Antibody Fv mutations against an IraD/Gp25-like protein

The target was an IraD/Gp25-like domain-containing protein from Actinomycetes.

Target sequence: MTDIVEQWTGTGFRLPLVPDPVTGRFASLKGMDLIRQSVTTILDTEPGERIMLPGFGCGLRRYLMAPNSVATRTAMAEDIKAALEVWEPRIQLLETSVTAGDDPSLVWIDIAYVRRADRRADNLVYPFYLQ

Starting Fv, numbered sequentially along each chain: VH: QVQLVQSGAEVKKPGSSVKVSCKASGGSLKNYGVSWVRQAPGQGLEYLGYINNTYRFPNYNEKFKGRVTITADKSTSTAYMELSSLRSEDTAVYYCARDETDHPHEEEIDLVWGQGTMVTVSS VL: DVVMTQSPLSLPVTLGQPASISCRSSQSYLDDYDYTLLNWFQQRPGQSPRRLIYKTSNRDSGVPDRFSGSGSGTDFTLKISRVEAEDVGVYYCMQIADLMWTFGQGTKLEIK

All structures and binding outcomes here were computed, and none was measured.

Step 1 combined heavy-chain T101Q/light-chain L99D. Thr101 had hydrogen-bonded to target Arg119, while Leu99 had lain against target Arg116 and Arg119, pairing backbones with Arg116. Once these mutations were in place, predicted binding was far weaker. No reliable pose emerged, so neither could be singled out, and the starting design remained the incumbent.

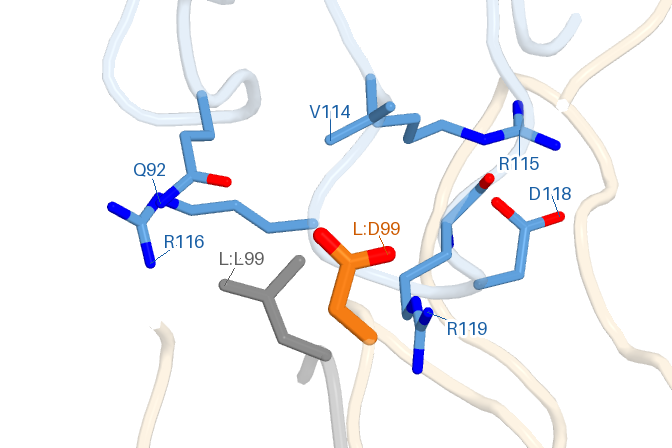
Light-chain L99D is overlaid on the earlier pose near target Arg116 and Arg119, with the old side chain gray, the new one orange and target residues blue. Only one of the repeated predictions is pictured each time, with dashes for its possible hydrogen bonds; only those that persist from model to model count as bonds in the text.

Step 2 tried light-chain I96E, where isoleucine had rested against target Asp118 and Arg119. The mutation merited a look, because it improved predicted binding, and it entered the incumbent. Glu96 still touched Asp118 and formed a salt bridge to Arg119, probably suiting that positive charge better than a hydrocarbon did. The pose shifted: heavy-chain Ser35, Thr101 and His103 gained hydrogen bonds to target Arg119, Ala121 and Arg120 respectively, while heavy-chain Asn59 lost its bond to target Gln92.

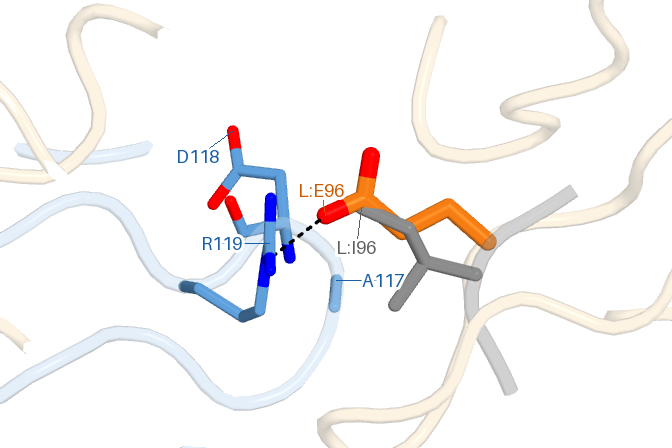
Light-chain I96E is shown beside target Asp118 and Arg119, with the old binder laid onto the new pose.

Step 3 paired heavy-chain T101D/light-chain L99D. Thr101 had touched target Arg119 and paired backbones with Ala121; Leu99 had contacted target Gln92, Arg116 and Arg119. Modelled with the target, the variant seemed a much weaker binder and was dropped. It could not be placed with confidence, but the result suggested that nearby arginines did not make every position suitable for an acid.

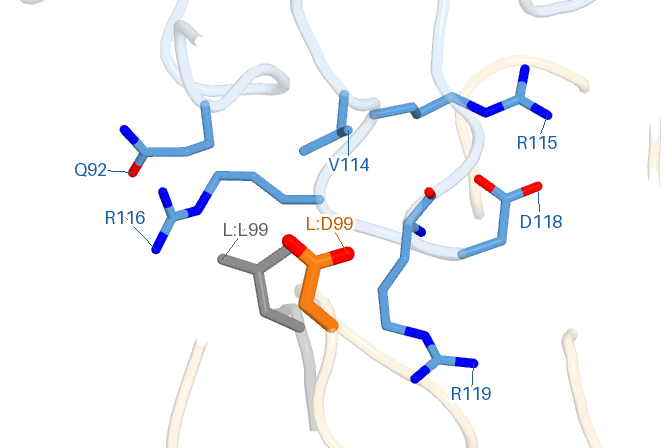
Light-chain L99D is overlaid on the earlier pose near target Gln92, Arg116 and Arg119.

Step 4 made light-chain Y33D, replacing a ring that had leaned on target Gly31 and Leu34. With this change, the Fv was predicted to bind about as before, and the incumbent stayed. Asp33 touched target Lys30 and hydrogen-bonded to the Gly31 backbone. Other contacts appeared, including heavy-chain Pro104 with target Met32, while light-chain Leu37 left target Ala117. Gains and losses may have cancelled.

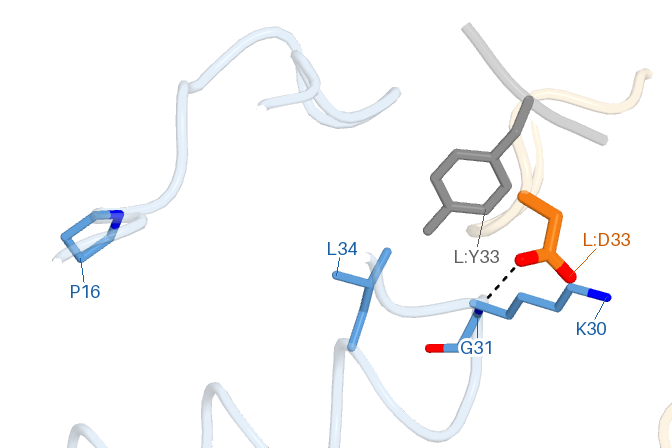
Light-chain Y33D is shown with target Lys30, Gly31 and Leu34.

Step 5 tested light-chain Y35D/L99D. Tyr35 had lain against target Arg115, and Leu99 against target Gln92, Arg116 and Arg119. The pair was notable for sharply impairing predicted binding, and was discarded without a dependable pose. Every variant carrying L99D had fared this way, hinting that the leucine's packing mattered, although that mutation was never tested alone.

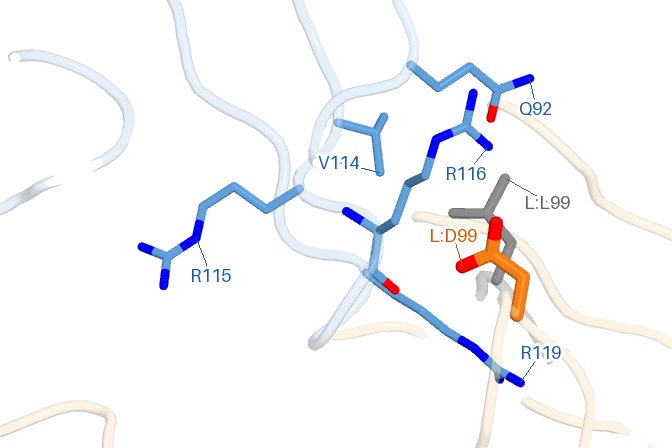
Light-chain L99D is shown among target Gln92, Arg115, Arg116 and Arg119.

Step 6 introduced heavy-chain Y55D/F57Y. Tyr55 had covered target Leu94 and Ala112, and Phe57 target Gln92 and Leu94, all strand residues. In the modelled complex, the variant appeared to bind far more weakly and was set aside. Asp55 found no stable partner, and Tyr57 retained only Leu94. Losing aromatic cover over this largely nonpolar patch was a plausible cause.

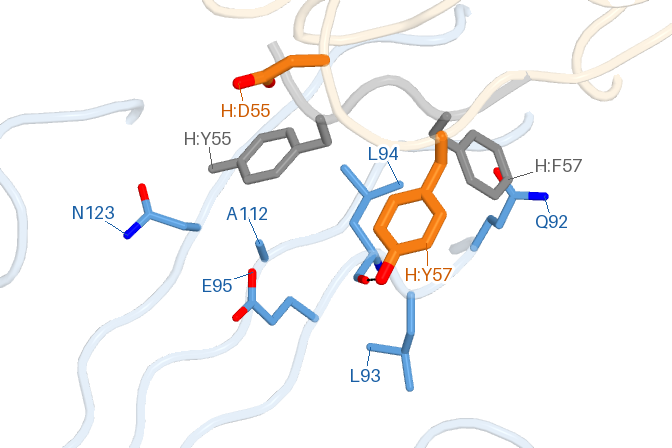
Heavy-chain Y55D/F57Y is shown with target Gln92, Leu94 and Ala112.

Step 7 made light-chain E96R/L99Y. Glu96 had formed a salt bridge to target Arg119, which Leu99 had also touched, along with Gln92 and Arg116. Once both were substituted, computed binding was much looser, and the incumbent held. There was no trustworthy pose; repulsion between the new arginine and target Arg119, or crowding by the tyrosine, could have contributed.

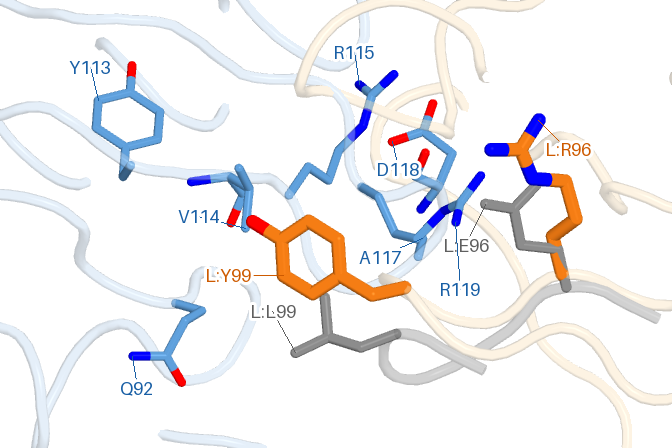
Light-chain E96R/L99Y is overlaid on the earlier pose near target Gln92, Asp118 and Arg119.

Step 8 tried heavy-chain D102R in CDR-H3, where aspartate had only grazed target Ala121. It deserved attention because predicted binding fell steeply, and it was not kept. Arg102 merely brushed target Arg120, the pose moved, and heavy-chain Thr101 lost its packing against target Arg119, as His103 did its hydrogen bond to target Arg120. The charge reversal probably clashed with this arginine-rich surface.

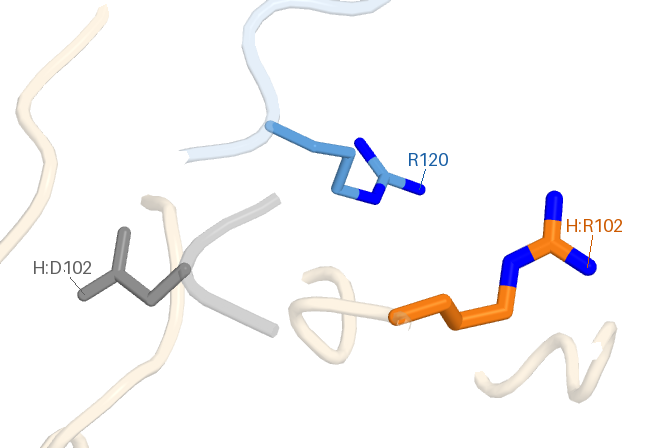
Heavy-chain D102R is shown near target Arg120, with the old binder laid onto the new pose.

Step 9 tested heavy-chain T101L. Threonine had touched target Arg119 and paired backbones with Ala121. As modelled, the variant looked a far poorer binder and was rejected. Leu101 preserved those interactions, and light-chain Leu99 lost touch with target Gln92, which hardly explained so large a drop. Glutamine and aspartate had also fared badly here, albeit with partner mutations, so threonine's small, branched, neutral side chain may have fitted particularly well.

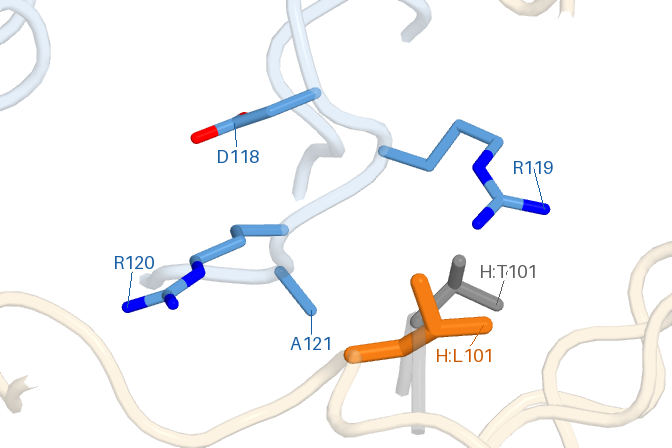
Heavy-chain T101L is shown with target Arg119, Arg120 and Ala121.

Step 10 combined heavy-chain N52I/light-chain D32E. Asn52 had skimmed target Leu94, Val114 and Ala121, and Asp32 had made no lasting contact. With both installed, the Fv was predicted to bind more tightly and became the incumbent. Ile52 settled against Val114 and Ala121, while Glu32 reached target Leu34, Ile35 and Arg90 and formed a salt bridge to Arg115. Heavy-chain Tyr50 gained a hydrogen bond to the target Arg119 backbone. Better nonpolar packing and the longer acid's reach could each have helped.

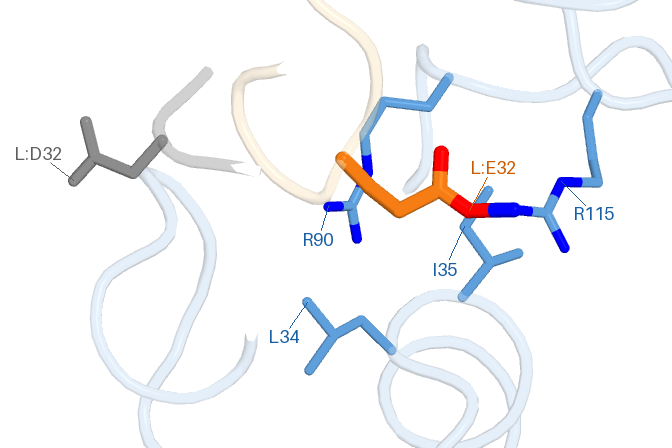
Light-chain D32E is shown with target Leu34, Ile35, Arg90 and Arg115, with the old binder laid onto the new pose.

Step 11 paired heavy-chain H103K/light-chain L37S. His103 had brushed target Arg120 and Ala121, and Leu37 had pressed against target Ala117 and Asp118. The pair was worth noting, as it improved computed binding, and both mutations were carried forward. Lys103 remained peripheral, and Ser37 scarcely reached Ala117. In a shifted pose, heavy-chain His105 met target Arg115 and Arg120, and light-chain Tyr29 met target Arg116, though some other Arg120 contacts disappeared. The benefit seemed indirect and could not be assigned to either mutation.

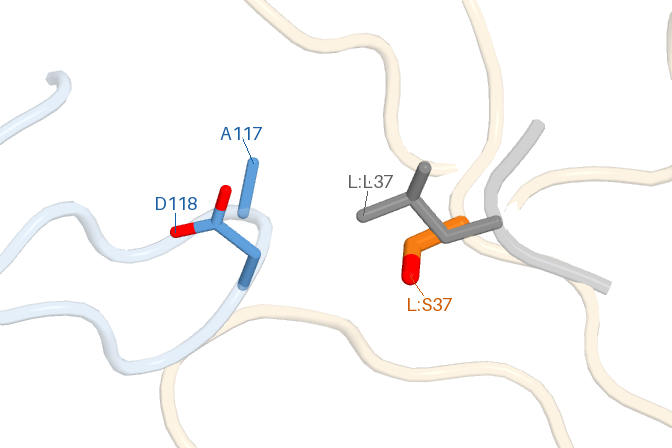
Light-chain L37S is shown beside target Ala117 and Asp118.

Step 12 made light-chain D31N, where aspartate had lightly touched target Ala117. Once the amide replaced the acid, predicted binding was looser, and the incumbent stayed. Asn31 had no persistent contact, light-chain Tyr29 left target Arg116, and heavy-chain His105 left target Arg120. The negative charge may have helped attract the basic surface from a distance.

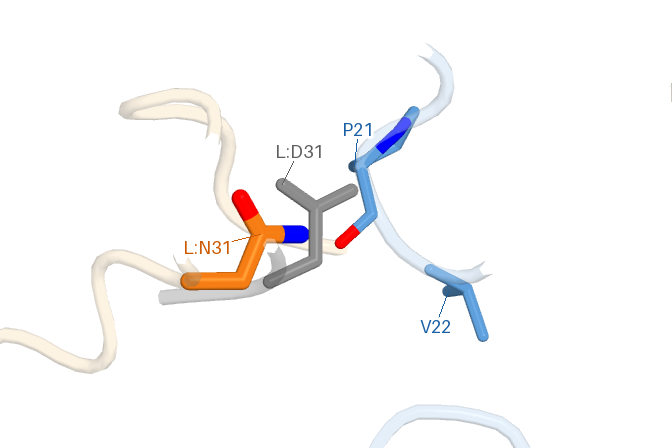
Light-chain D31N is shown with target Pro21 and Val22, with the old binder laid onto the new pose.

Step 13 introduced heavy-chain P104R/light-chain E96H. Pro104 had made a backbone hydrogen bond to target Arg120, and Glu96 its salt bridge to target Arg119. The combination stood out for greatly weakening modelled binding and was dropped. The pose shifted, Arg104 found no steady partner, and His96 offered Arg119 a hydrogen bond in place of the salt bridge. Lost charge pairing and a less constrained CDR-H3 were both possible causes.

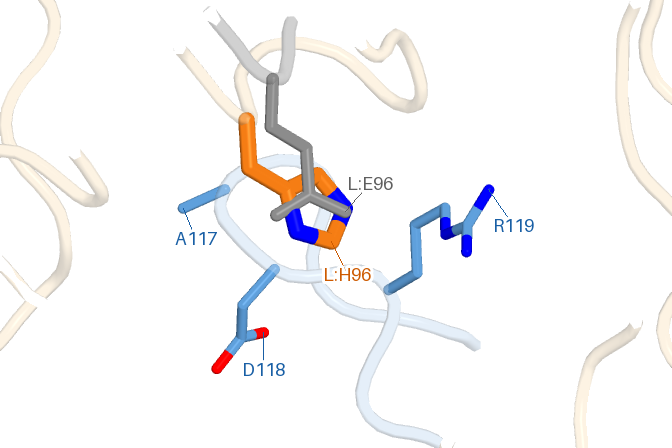
Light-chain E96H is shown with target Ala117, Asp118 and Arg119.

Step 14 tested heavy-chain H105Y/light-chain E96D. His105 had rested against target Arg115 and Arg120; Glu96 had touched target Asp118 and both packed and paired charges with Arg119. In complex, the variant was modelled as a much weaker binder and was not retained. Tyr105 kept Arg115 and made a backbone hydrogen bond to Arg120. Asp96 kept the salt bridge but no longer packed against Arg119, and heavy-chain Tyr47 and Tyr50 lost their hydrogen bonds to that arginine. The shorter acid or the larger ring may have distorted the site.

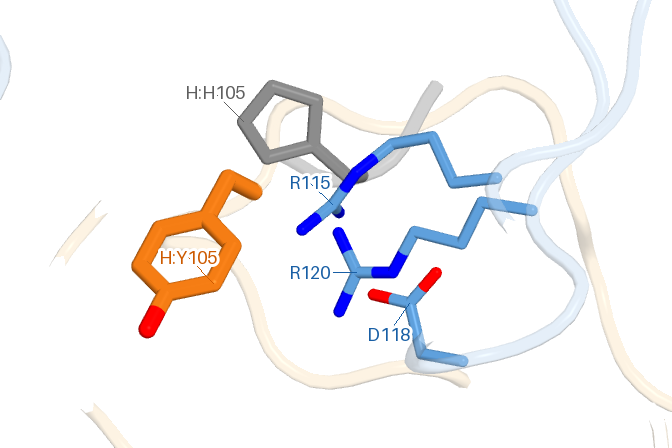
Heavy-chain H105Y is shown near target Arg115 and Arg120, with the old binder laid onto the new pose.

Step 15 tried heavy-chain F57D/P104L. Phe57 had spanned target Gln92, Leu94 and Val114, and Pro104 had its backbone bond to target Arg120. After these substitutions, binding was expected to be far looser, and the incumbent held. Asp57 touched only Leu94, Leu104 made no stable contact, and the pose moved. An acid probably suited the nonpolar patch poorly, though losing the proline could also have mattered.

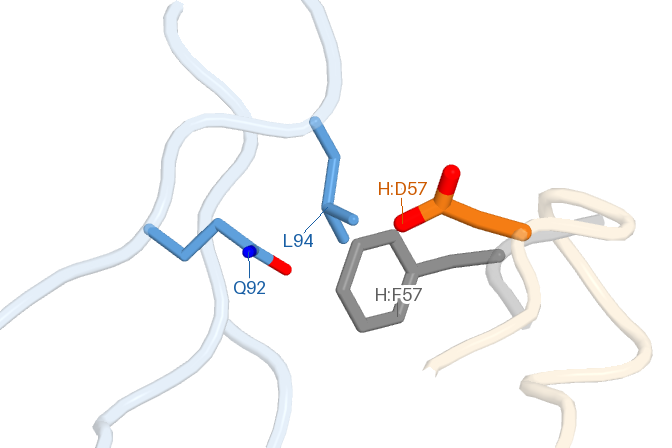
Heavy-chain F57D is shown near target Gln92 and Leu94, with the old binder laid onto the new pose.

Step 16 made heavy-chain I52Y/F57M. Ile52 had sat against target Ala121, and Phe57 across target Gln92, Leu94 and Val114. The pair was instructive because it severely impaired predicted binding, and it was discarded. Tyr52 reached Leu94, Val114 and Ala121, but Met57 kept only Leu94. The pose shifted, and heavy-chain Tyr50 lost its bond to the target Arg119 backbone. Redistributing bulk in CDR-H2 may have unseated the loop.

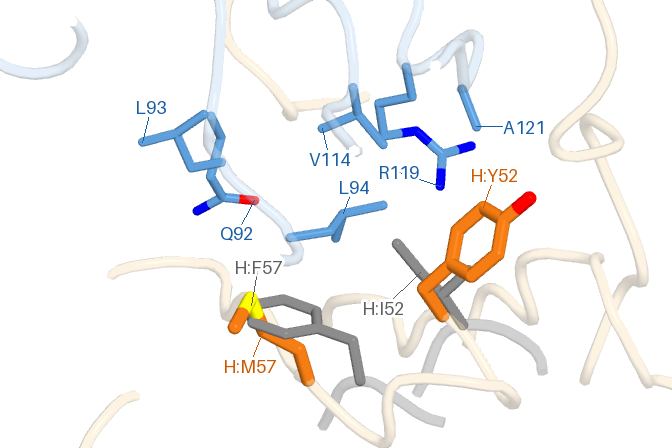
Heavy-chain I52Y/F57M is shown with target Gln92, Leu94, Val114 and Ala121.

The best design was the incumbent from step 11, carrying heavy-chain N52I/H103K and light-chain D32E/L37S/I96E. It had a confidently modelled interface and was predicted to bind far better than the start.

Final Fv: VH: QVQLVQSGAEVKKPGSSVKVSCKASGGSLKNYGVSWVRQAPGQGLEYLGYIINTYRFPNYNEKFKGRVTITADKSTSTAYMELSSLRSEDTAVYYCARDETDKPHEEEIDLVWGQGTMVTVSS VL: DVVMTQSPLSLPVTLGQPASISCRSSQSYLDEYDYTSLNWFQQRPGQSPRRLIYKTSNRDSGVPDRFSGSGSGTDFTLKISRVEAEDVGVYYCMQEADLMWTFGQGTKLEIK

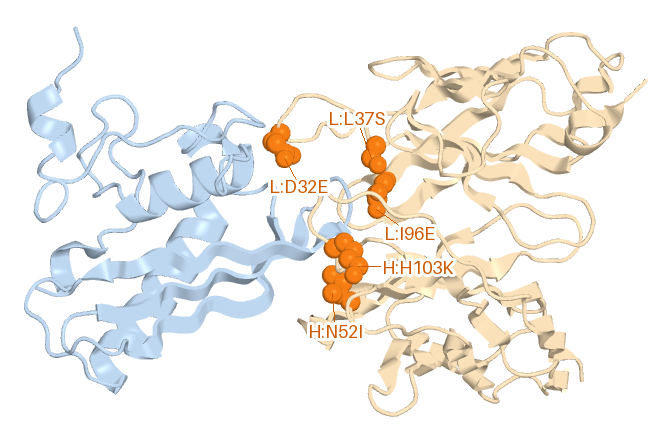
The whole final complex is shown with the target pale blue, the binder pale orange and the side chains that differ from the start as orange spheres.

Overall, the predictions favored enclosing target Arg119, with salt bridges from light-chain Glu96 and heavy-chain Asp99, hydrogen bonds from heavy-chain Ser35, Tyr47 and Tyr50, and packing from heavy-chain Thr101 and light-chain Leu99 and Trp101. They favored acids within reach of the surrounding arginines: light-chain Glu32 and Asp98 for target Arg115 and Arg116, and heavy-chain Glu106 and Glu108 for target Arg36 and Arg120. Over target Leu94, Ala112, Val114 and Ala121, they preferred the nonpolar and aromatic side chains of heavy-chain Ile52, Tyr55 and Phe57.

Single mutations argued against leucine at heavy-chain 101, arginine at heavy-chain 102 and asparagine at light-chain 31. On the less direct evidence of paired mutations, the predictions also disfavored replacing light-chain Glu96 or Leu99, replacing heavy-chain Phe57 or Pro104, and placing acids over the target's nonpolar strand patch.